# Mutating a minibinder along the helices of FliS

The target was FliS, a flagellar export chaperone from Quadrisphaera: MRARFLQDGAAGASPQVMLLRLFDRLLADLARGAAGLRAGEREASHKALMNAQSILNALTVALDGSDWEAADNLRALYAFLLTELAQANVKQDAERVDACFAVVEPLRDAWNQAASSLVLPHTETSVQRSLPMGGMTA

The starting design was a minibinder of 85 residues: MSEDIIEIVREALGDSPEFRELVAKKIARNLIKKLSTDLLVRILESAIQRGKFTSADSILFKFIVKRLGYEITVTDDKVTVEKLD

In silico complex, binder last:
């Protein structure tokens, strides 16, 4: 049942798991950025927000030239976040960073939910049997 | 630039149209469910204004806008968003 799912988990980081780690890092940077702004720790907040922007830039570039129909929407979403983080840094506005966190978290969850659906059913199906007369567990 | 990040994203997206559609649906659903209406509107307005979209089908955001009861007016000079309620 879990052969392919177990293989992905046991073999370490699939690309989907690596992407989730990337989103988790982005969320951590946003959280540190907001906390730094609230504490008046300018160097720490600036560094965290620059790291977040770097991740968002790479996410954007990864979709350049993509034929995926949602790519334009995602690039637009990332551009919104980049603008908000730049404004947050200029204006020392931790609430803008919180808003960015609120956007990234459900986006990260969406990838996680979709990645969980990559677990394919066990492909070696038992020899077909008549279900009406007898149950079979496959 | 983080070349590792770019490859991670491209590999995670992969080539499967079914997975790509699933990701897009999950994103739309999660954004509608989790974000405030005001934040969703700001995202869509920013996206349209930045891209100067005349594109017919931003499927992900178009469904979100309609379900939230908003109408987006896009012209060459500006983007406006207004609530239809």
């Amino acid at each position: 049942m879990r052969a392919r799912f177990l293989q992905d988990g046991a073999a370490g980081a699939s690309p989907q798991v690596m992407l989730l780690r990337l989103f988790d890092r982005l969320l951590a940077d946003l959280a540190r950025g907001a906390a730094g702004l609230r504490a008046g720790e300018r160097e720490a907040s600036h560094k965290a927000l620059m790291n977040a922007q770097s991740i968002l830039n790479a996410l954007t570039v990864a979709l350049d030239g993509s034929d995926w129909e949602a790519a334009d929407n995602l690039r637009a979403l990332y551009a919104f976040l980049l603008t908000e983080l730049a404004q947050a840094n200029v204006k020392q506005d931790a609430e803008r960073v919180d808003a960015c966190f609120a956007v990234v978290e459900p986006l990260r969850d969406a990838w996680n939910q979709a990645a969980s659906s990559l677990v394919l059913p066990h492909t070696e199906t038992s020899v077909q049997r008549s279900l009406p007369m007898g149950g079979m567990t496959a | 630039m983080s070349e590792d990040i770019i490859e991670i994203v491209r590999e995670a997206l992969g080539d499967s149209p079914e997975f790509r559609e699933l990701v897009a649906k999950k994103i739309a659903r999660n954004l509608i469910k989790k974000l405030s209406t005001d934040l969703l509107v700001r995202i869509l307005e920013s996206a349209i204004q930045r891209g100067k979209f005349t594109s017919a089908d931003s499927i992900l955001f178009k469904f979100i806008v309609k379900r939230l009861g908003y109408e987006i007016t896009v012209t060459d000079d500006k983007v406006t968003v207004e609530k239809l309620d």

The site was largely helical and hydrophobic. Binder helix 1 lay against target Leu19, Ala58 and Ala62, while helix 2 covered target Trp68, Trp111 and their neighbors. Helix 3 met target Phe80, and helix 4 touched target Asn73.

Every structure and binding effect described here was predicted by computer, not measured. Each mutant was compared with the parent sequence, meaning the best design up to that point, and its mutations were carried forward only if it ranked higher.

## The contacts of helices 2 and 3

After I8L, N30K and I43D, predicted binding to the target was sharply reduced. Binder Ile43 had rested on target Leu77 and Phe80, but aspartate found no stable partner, and the binder shifted. Binder Lys30 lost the asparagine's hydrogen bonds to target Gln113 and the Pro106 backbone, while binder Leu8 traded target Leu19 for Pro15. A charge facing a hydrophobic patch was a plausible cause, though it was not tested alone.

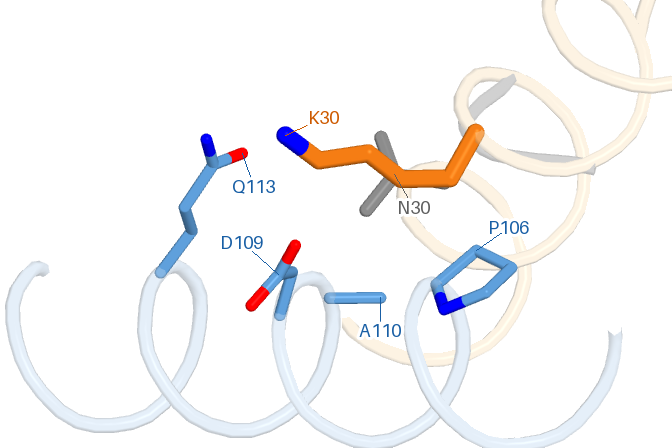
N30K beside target Pro106, Asp109, Ala110 and Gln113, with the old side chain gray, the new one orange and target residues blue. Only one of the repeated predictions is pictured each time, with dashes for its possible hydrogen bonds; the discussion ignores those that don't recur across predictions.

For R20I with I59L, computed binding was lower. Binder Arg20 had formed a salt bridge with target Asp67 and a backbone hydrogen bond to Trp68. Isoleucine still leaned on the tryptophan but made neither polar link. Binder position 59 only grazed the target before and after, which pointed to the arginine as the costlier loss.

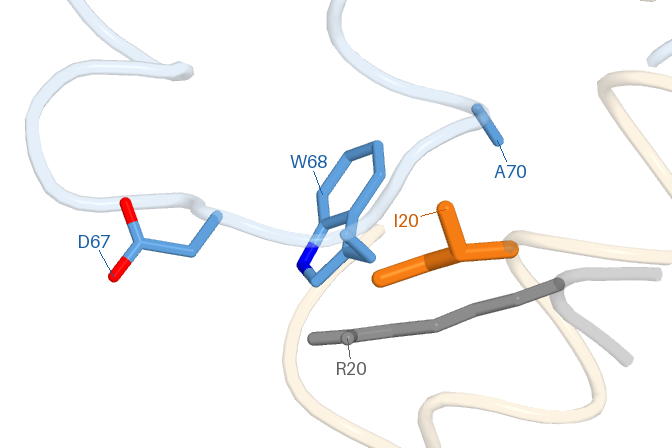
R20I with target Asp67, Trp68 and Ala70.

A12H, R20V and L35M together seemed to diminish predicted affinity severely. The mutant could not be placed reliably on FliS, so its contacts offered no explanation. In the parent sequence, binder Ala12 sat against target Pro15, Gln16 and Leu19, where histidine may have been too bulky. Valine also removed the charge at binder position 20, and methionine replaced a loop leucine facing target Ala102 and Val103.

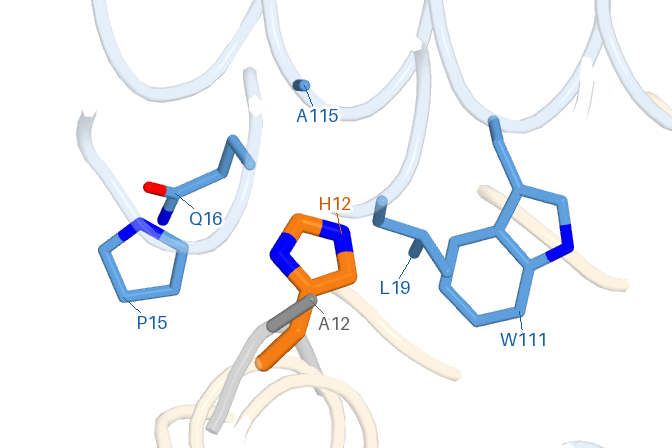
A12H among target Pro15, Gln16, Leu19, Trp111 and Ala115.

The mutant carrying R20F and I27F was flagged as far down in predicted affinity. Binder Phe20 touched target Trp68 without the arginine's polar links. Binder Phe27 kept target Leu107 but exchanged Leu74 and Ala110 for Leu77. The binder moved, and its Leu13 and Val23 came away from target Trp68, suggesting that helix 2 could not seat the added rings in its old position.

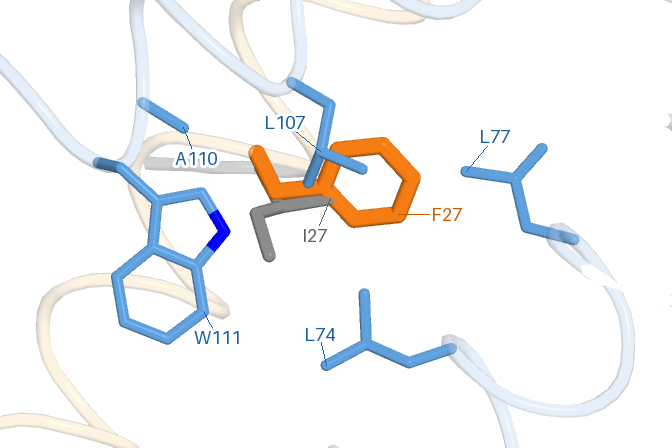
I27F with target Leu74, Leu77, Leu107, Ala110 and Trp111.

Checked in silico, L22Y, R42I and I59N looked like a downgrade. On helix 3, binder Arg42 had both lain against target Phe80 and paired with Glu84. Isoleucine preserved only the packing, and binder Leu39 also lost that ring. Binder Tyr22 still met target Ala114 and position 59 remained marginal, so the missing salt bridge was a reasonable suspect.

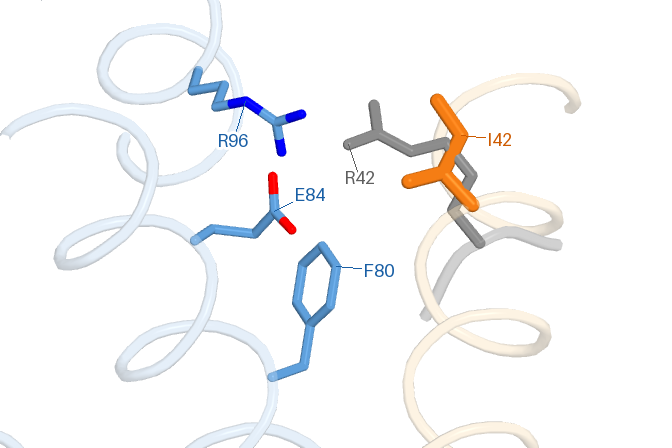
R42I near target Phe80, Glu84 and Arg96.

The predicted outcome for L35F with I43L, relative to the parent sequence, was a large loss. Binder Leu35 had covered target Ala102 and Val103, and binder Ile43 had covered target Leu77 and Phe80. No trustworthy arrangement emerged for the mutant, leaving the cause open. Both replacements were hydrophobic, so shape may have mattered at one or both positions.

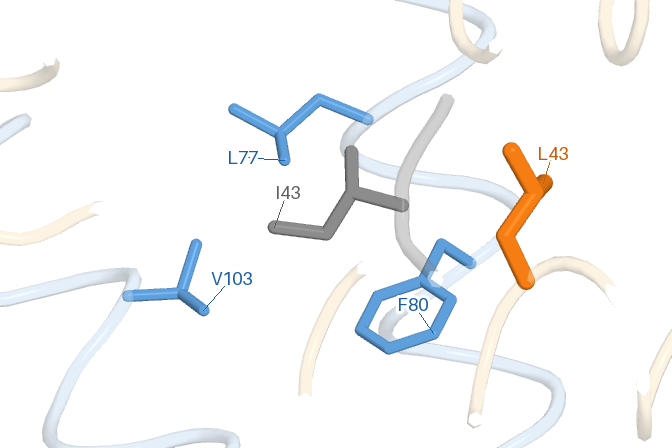
I43L, laid onto the pose of the parent sequence, with target Leu77, Phe80 and Val103.

## Packing around target Leu19, Trp111 and Phe80

After V9I and L22S, modelled binding was essentially unchanged. On helix 1, binder Val9 had touched target Ala62, and isoleucine additionally reached target Leu19, Leu22, Ala58 and Leu59. Meanwhile binder Ser22 nearly let go of target Ala114, and binder Arg20 lost its backbone hydrogen bond. Gains and losses may have cancelled, and neither mutation was kept.

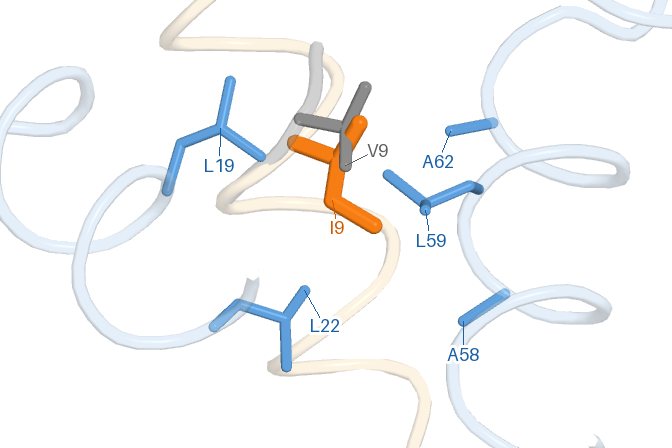
V9I facing target Leu19, Leu22, Ala58, Leu59 and Ala62.

For F19I with R50K, expected binding was lower. The ring of binder Phe19, on helix 2, had spanned target Trp111, Ala114 and Leu118, whereas isoleucine reached only Leu118. Binder Lys50 retained the arginine's contact with target Ala79. The reduced hydrophobic cover at position 19 seemed the likelier explanation.

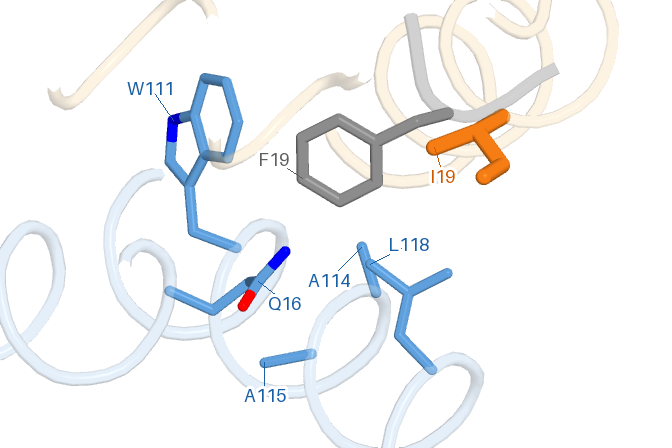
F19I with target Trp111, Ala114, Ala115 and Leu118.

V23M and R42K appeared to weaken computed affinity. Binder Met23 met target Trp68, Trp111 and Ala114, just as valine had. Binder Lys42 stayed on target Phe80 but, despite its positive charge, made no salt bridge to Glu84. The longer reach and forked tip of arginine may have been needed, although crowding by methionine could not be excluded.

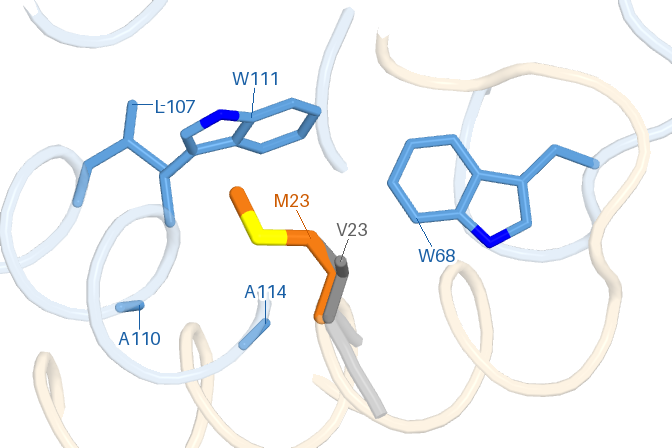
V23M among target Trp68, Leu107, Ala110, Trp111 and Ala114.

With F19W, K26V and I27T, all on helix 2, the affinity prediction went down. Binder Trp19 kept the old ring's partners and added target Ala115, and binder Val26 still touched target Ala110 and Gln113. Binder Thr27, however, lost target Leu74 and only brushed Leu107 and Ala110. A small polar side chain probably suited that nonpolar surface poorly. The backbone hydrogen bond from binder Ala12 to target Gln16 also disappeared.

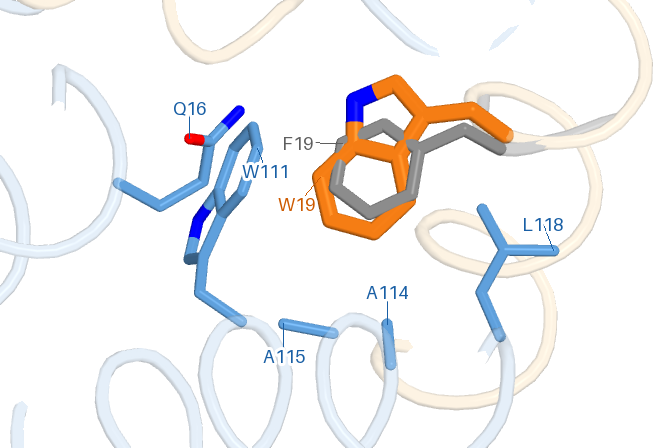
F19W with target Gln16, Trp111, Ala114, Ala115 and Leu118.

In the model, N30R with R42W looked like a step backward. Binder Trp42 spread across target Phe80, Ala99, Cys100 and Val103, with a hydrogen bond to Glu84 in place of the salt bridge. Binder Leu39 lost target Phe80 and Val103, so the new ring may simply have displaced existing packing. Binder Arg30 kept a hydrogen bond to target Gln113 but lost the one to the Pro106 backbone.

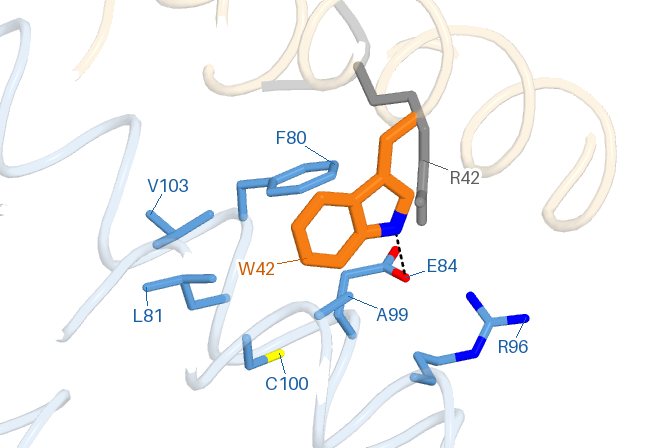
R42W with target Phe80, Glu84, Arg96, Ala99, Cys100 and Val103.

Against the parent sequence, the computed result for L22I, R42H and I59L was a loss. Little changed at binder positions 22 and 59, while binder His42 held target Phe80 without pairing with Glu84. Isoleucine, lysine, tryptophan and histidine had now all given up that salt bridge in lower-ranked mutants. This suggested that it mattered, although each had come with other mutations.

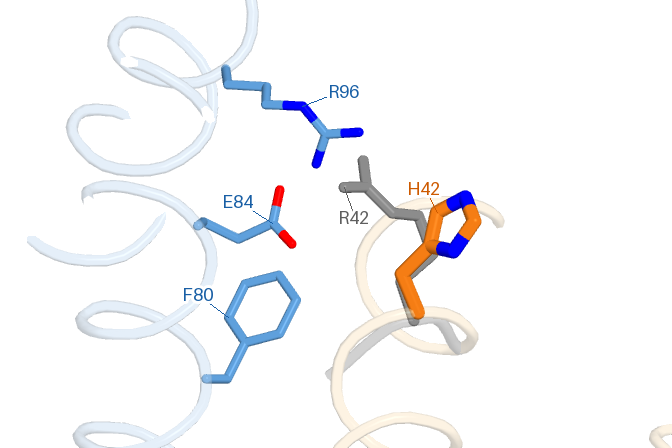
R42H near target Phe80, Glu84 and Arg96.

## Helix 1 and the wider interface

After I5D and L35V, predicted binding improved. Binder Ile5 had lain against target Leu22 and Ala58. Aspartate kept the leucine contact and formed a salt bridge with target Arg25, finding the kind of charged partner that binder Asp43 had lacked. In the binder loop, Val35 held target Val103 but released Ala102, and nearby binder Leu39 gained target Ala99. The new charge pair was an attractive explanation, but neither mutation was isolated. Both entered the parent sequence.

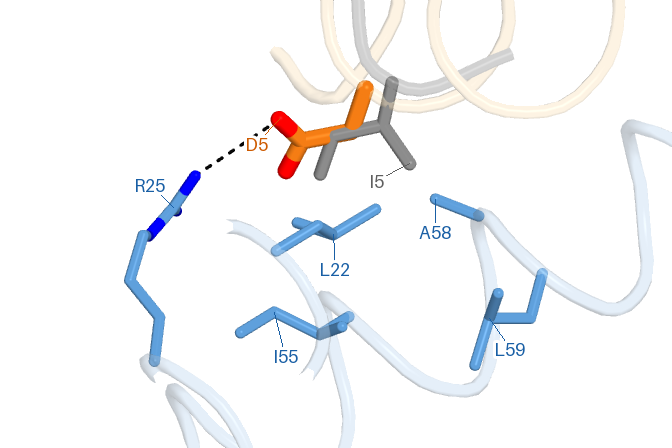
I5D with target Leu22, Arg25, Ile55, Ala58 and Leu59.

For L13V with I27V, modelled binding was steady. Binder Val13 still reached target Trp68 and Trp111, and binder Val27 held target Leu107 and Ala110 while losing Leu74. Valine resembles threonine in size, so its closer packing hinted that position 27 could shrink if it stayed nonpolar. The parent sequence was left as it was.

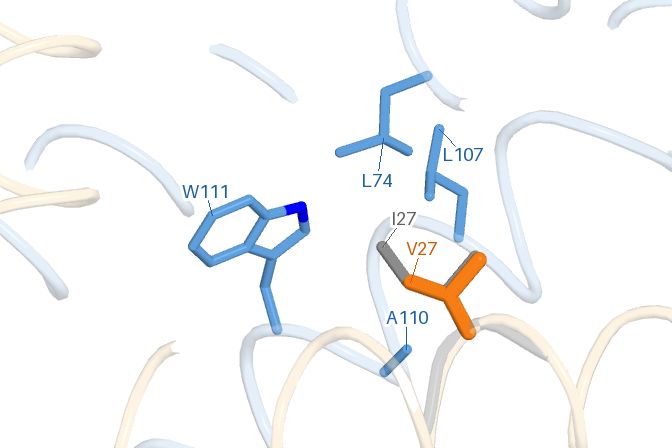
I27V beside target Leu74, Leu107, Ala110 and Trp111.

M1N, L13T and S46F seemed to enhance predicted affinity. On helix 3, binder Ser46 had touched only target Phe80, whereas phenylalanine extended over Ala79 and Thr83 as well. Binder Thr13 kept target Trp68 and Trp111, position 1 had no lasting contact before or after, and binder Ser58 regained a hydrogen bond to target Asn73. Burying more surface under an aromatic ring plausibly helped, though the gain belonged to the set. All three joined I5D and L35V in the parent sequence.

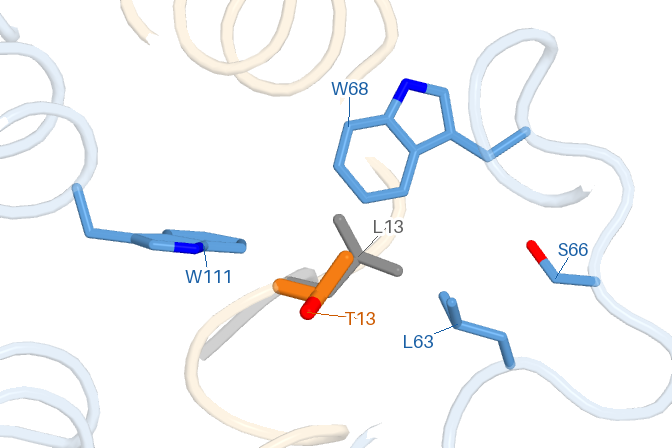
L13T with target Leu63, Ser66, Trp68 and Trp111.

## Binder position 9 and the loops

The V9L and S58Q mutant registered a drop in computed affinity. Binder Val9 had by now been resting on target Leu59 and Ala62. Leucine gave up Leu59 and reached target Leu19, Leu22 and Ala58, while binder Asp5 lost target Leu22 and its salt bridge to Arg25, and binder Ile8 lost target Leu19. In the loop, binder Gln58 also dropped the hydrogen bond to target Asn73, so either mutation could have contributed.

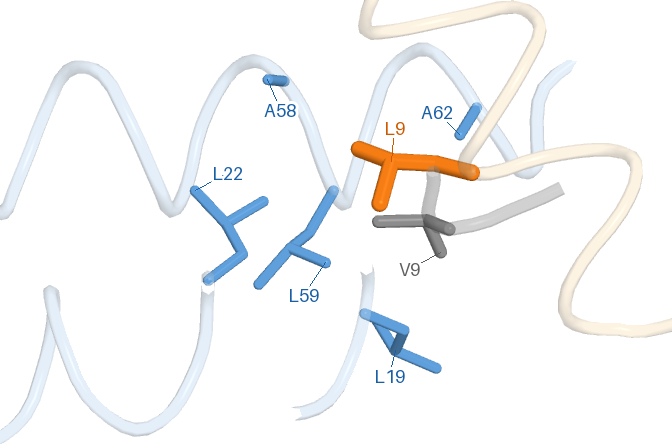
V9L facing target Leu19, Leu22, Ala58, Leu59 and Ala62.

Evaluated computationally, D15G with K52F looked like a wash. Binder loop position 15 had no settled contact in either form. Binder Lys52 had only skimmed target Asn73, and phenylalanine settled onto target Arg75, Ala76 and Ala79. The contacts did not reveal why this extra packing brought no benefit, and neither mutation was retained.

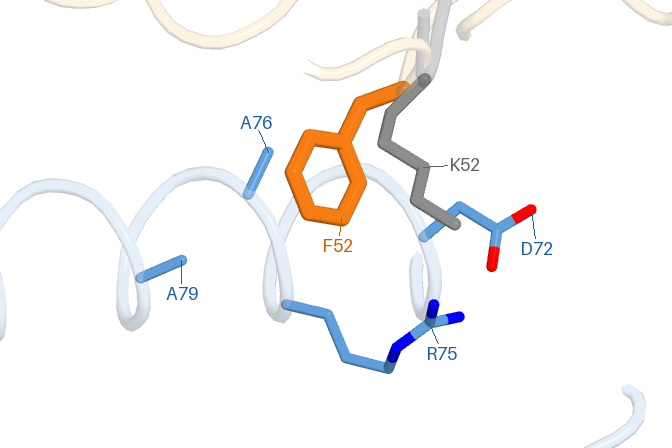
K52F with target Asp72, Arg75, Ala76 and Ala79.

The predicted outcome for V9L, G14Q and K34R, compared with the parent sequence, was a loss. Binder Arg34 kept the lysine's salt bridge to target Asp109 and added one to Glu105, while binder Gln14 found no regular partner. Binder Leu9 again reached target Leu19 and Leu22 as binder Ile8 and Asp5 lost them, and the salt bridge to target Arg25 broke again.

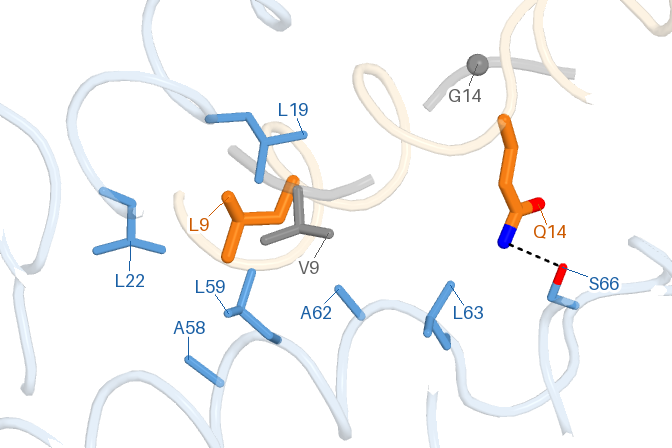
V9L and G14Q with target Leu19, Leu22, Ala58, Ala62, Leu63 and Ser66.

After V9L, G14Q and K26L, expected binding was reduced. Binder Leu26 added target Ala114 to the lysine's contacts, and binder Gln14 remained unengaged. Binder Leu9 kept target Leu59 this time, yet binder Asp5 and Ile8 suffered the same losses. Their recurrence with different accompanying mutations suggested that leucine crowded its neighbors on helix 1. Isoleucine, which branches close to the backbone as valine does, had been tolerated there, though before Asp5 was present.

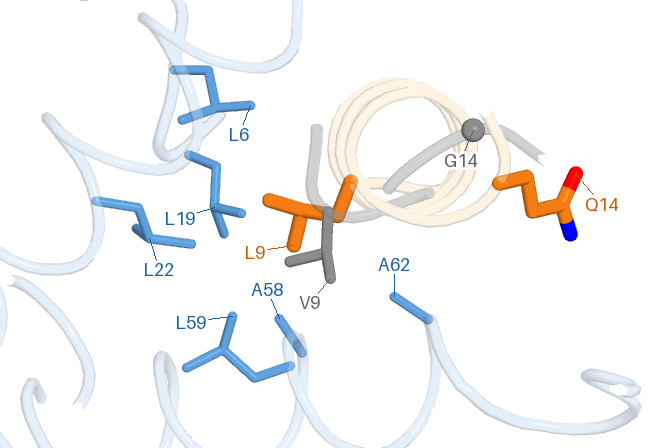
V9L and G14Q with target Leu6, Leu19, Leu22, Ala58, Leu59 and Ala62.

## The whole interface

The best design carried M1N, I5D, L13T, L35V and S46F, and it ranked above the start with a confidently predicted interface. Its sequence was: NSEDDIEIVREATGDSPEFRELVAKKIARNLIKKVSTDLLVRILEFAIQRGKFTSADSILFKFIVKRLGYEITVTDDKVTVEKLD

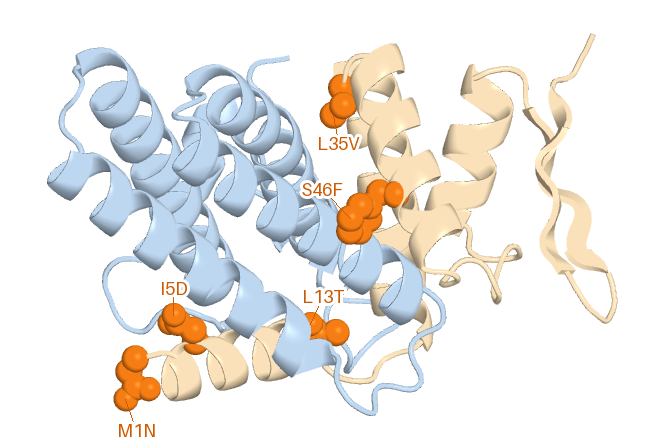
The whole final complex, with the target pale blue, the binder pale orange and the side chains that differ from the start as orange spheres.

On binder helix 1, the predictions favored compact nonpolar residues, Val9 and Ala12, together with an aspartate at position 5 within reach of target Arg25. Binder position 13 accepted leucine, valine or threonine. On helix 2 they favored Phe19 and Val23 against target Trp111, and isoleucine or valine at binder position 27 against target Leu107. Specific polar links accompanied that packing, with binder Arg20 paired to target Asp67 and binder Asn30 hydrogen-bonded to target Pro106 and Gln113.

Around target Phe80, the preferred binder residues were the hydrophobic Leu39, Ile43 and Phe46, with Val35 in the preceding loop and Arg42 bridging to target Glu84. Because every mutant combined mutations, these preferences remained inferences. The predictions argued against replacing binder Arg20 or Arg42, putting a charge at position 43, or using a polar or aromatic residue at position 27. They also disfavored larger side chains, such as binder Leu9 and Trp42, whose new contacts came as their neighbors lost existing ones.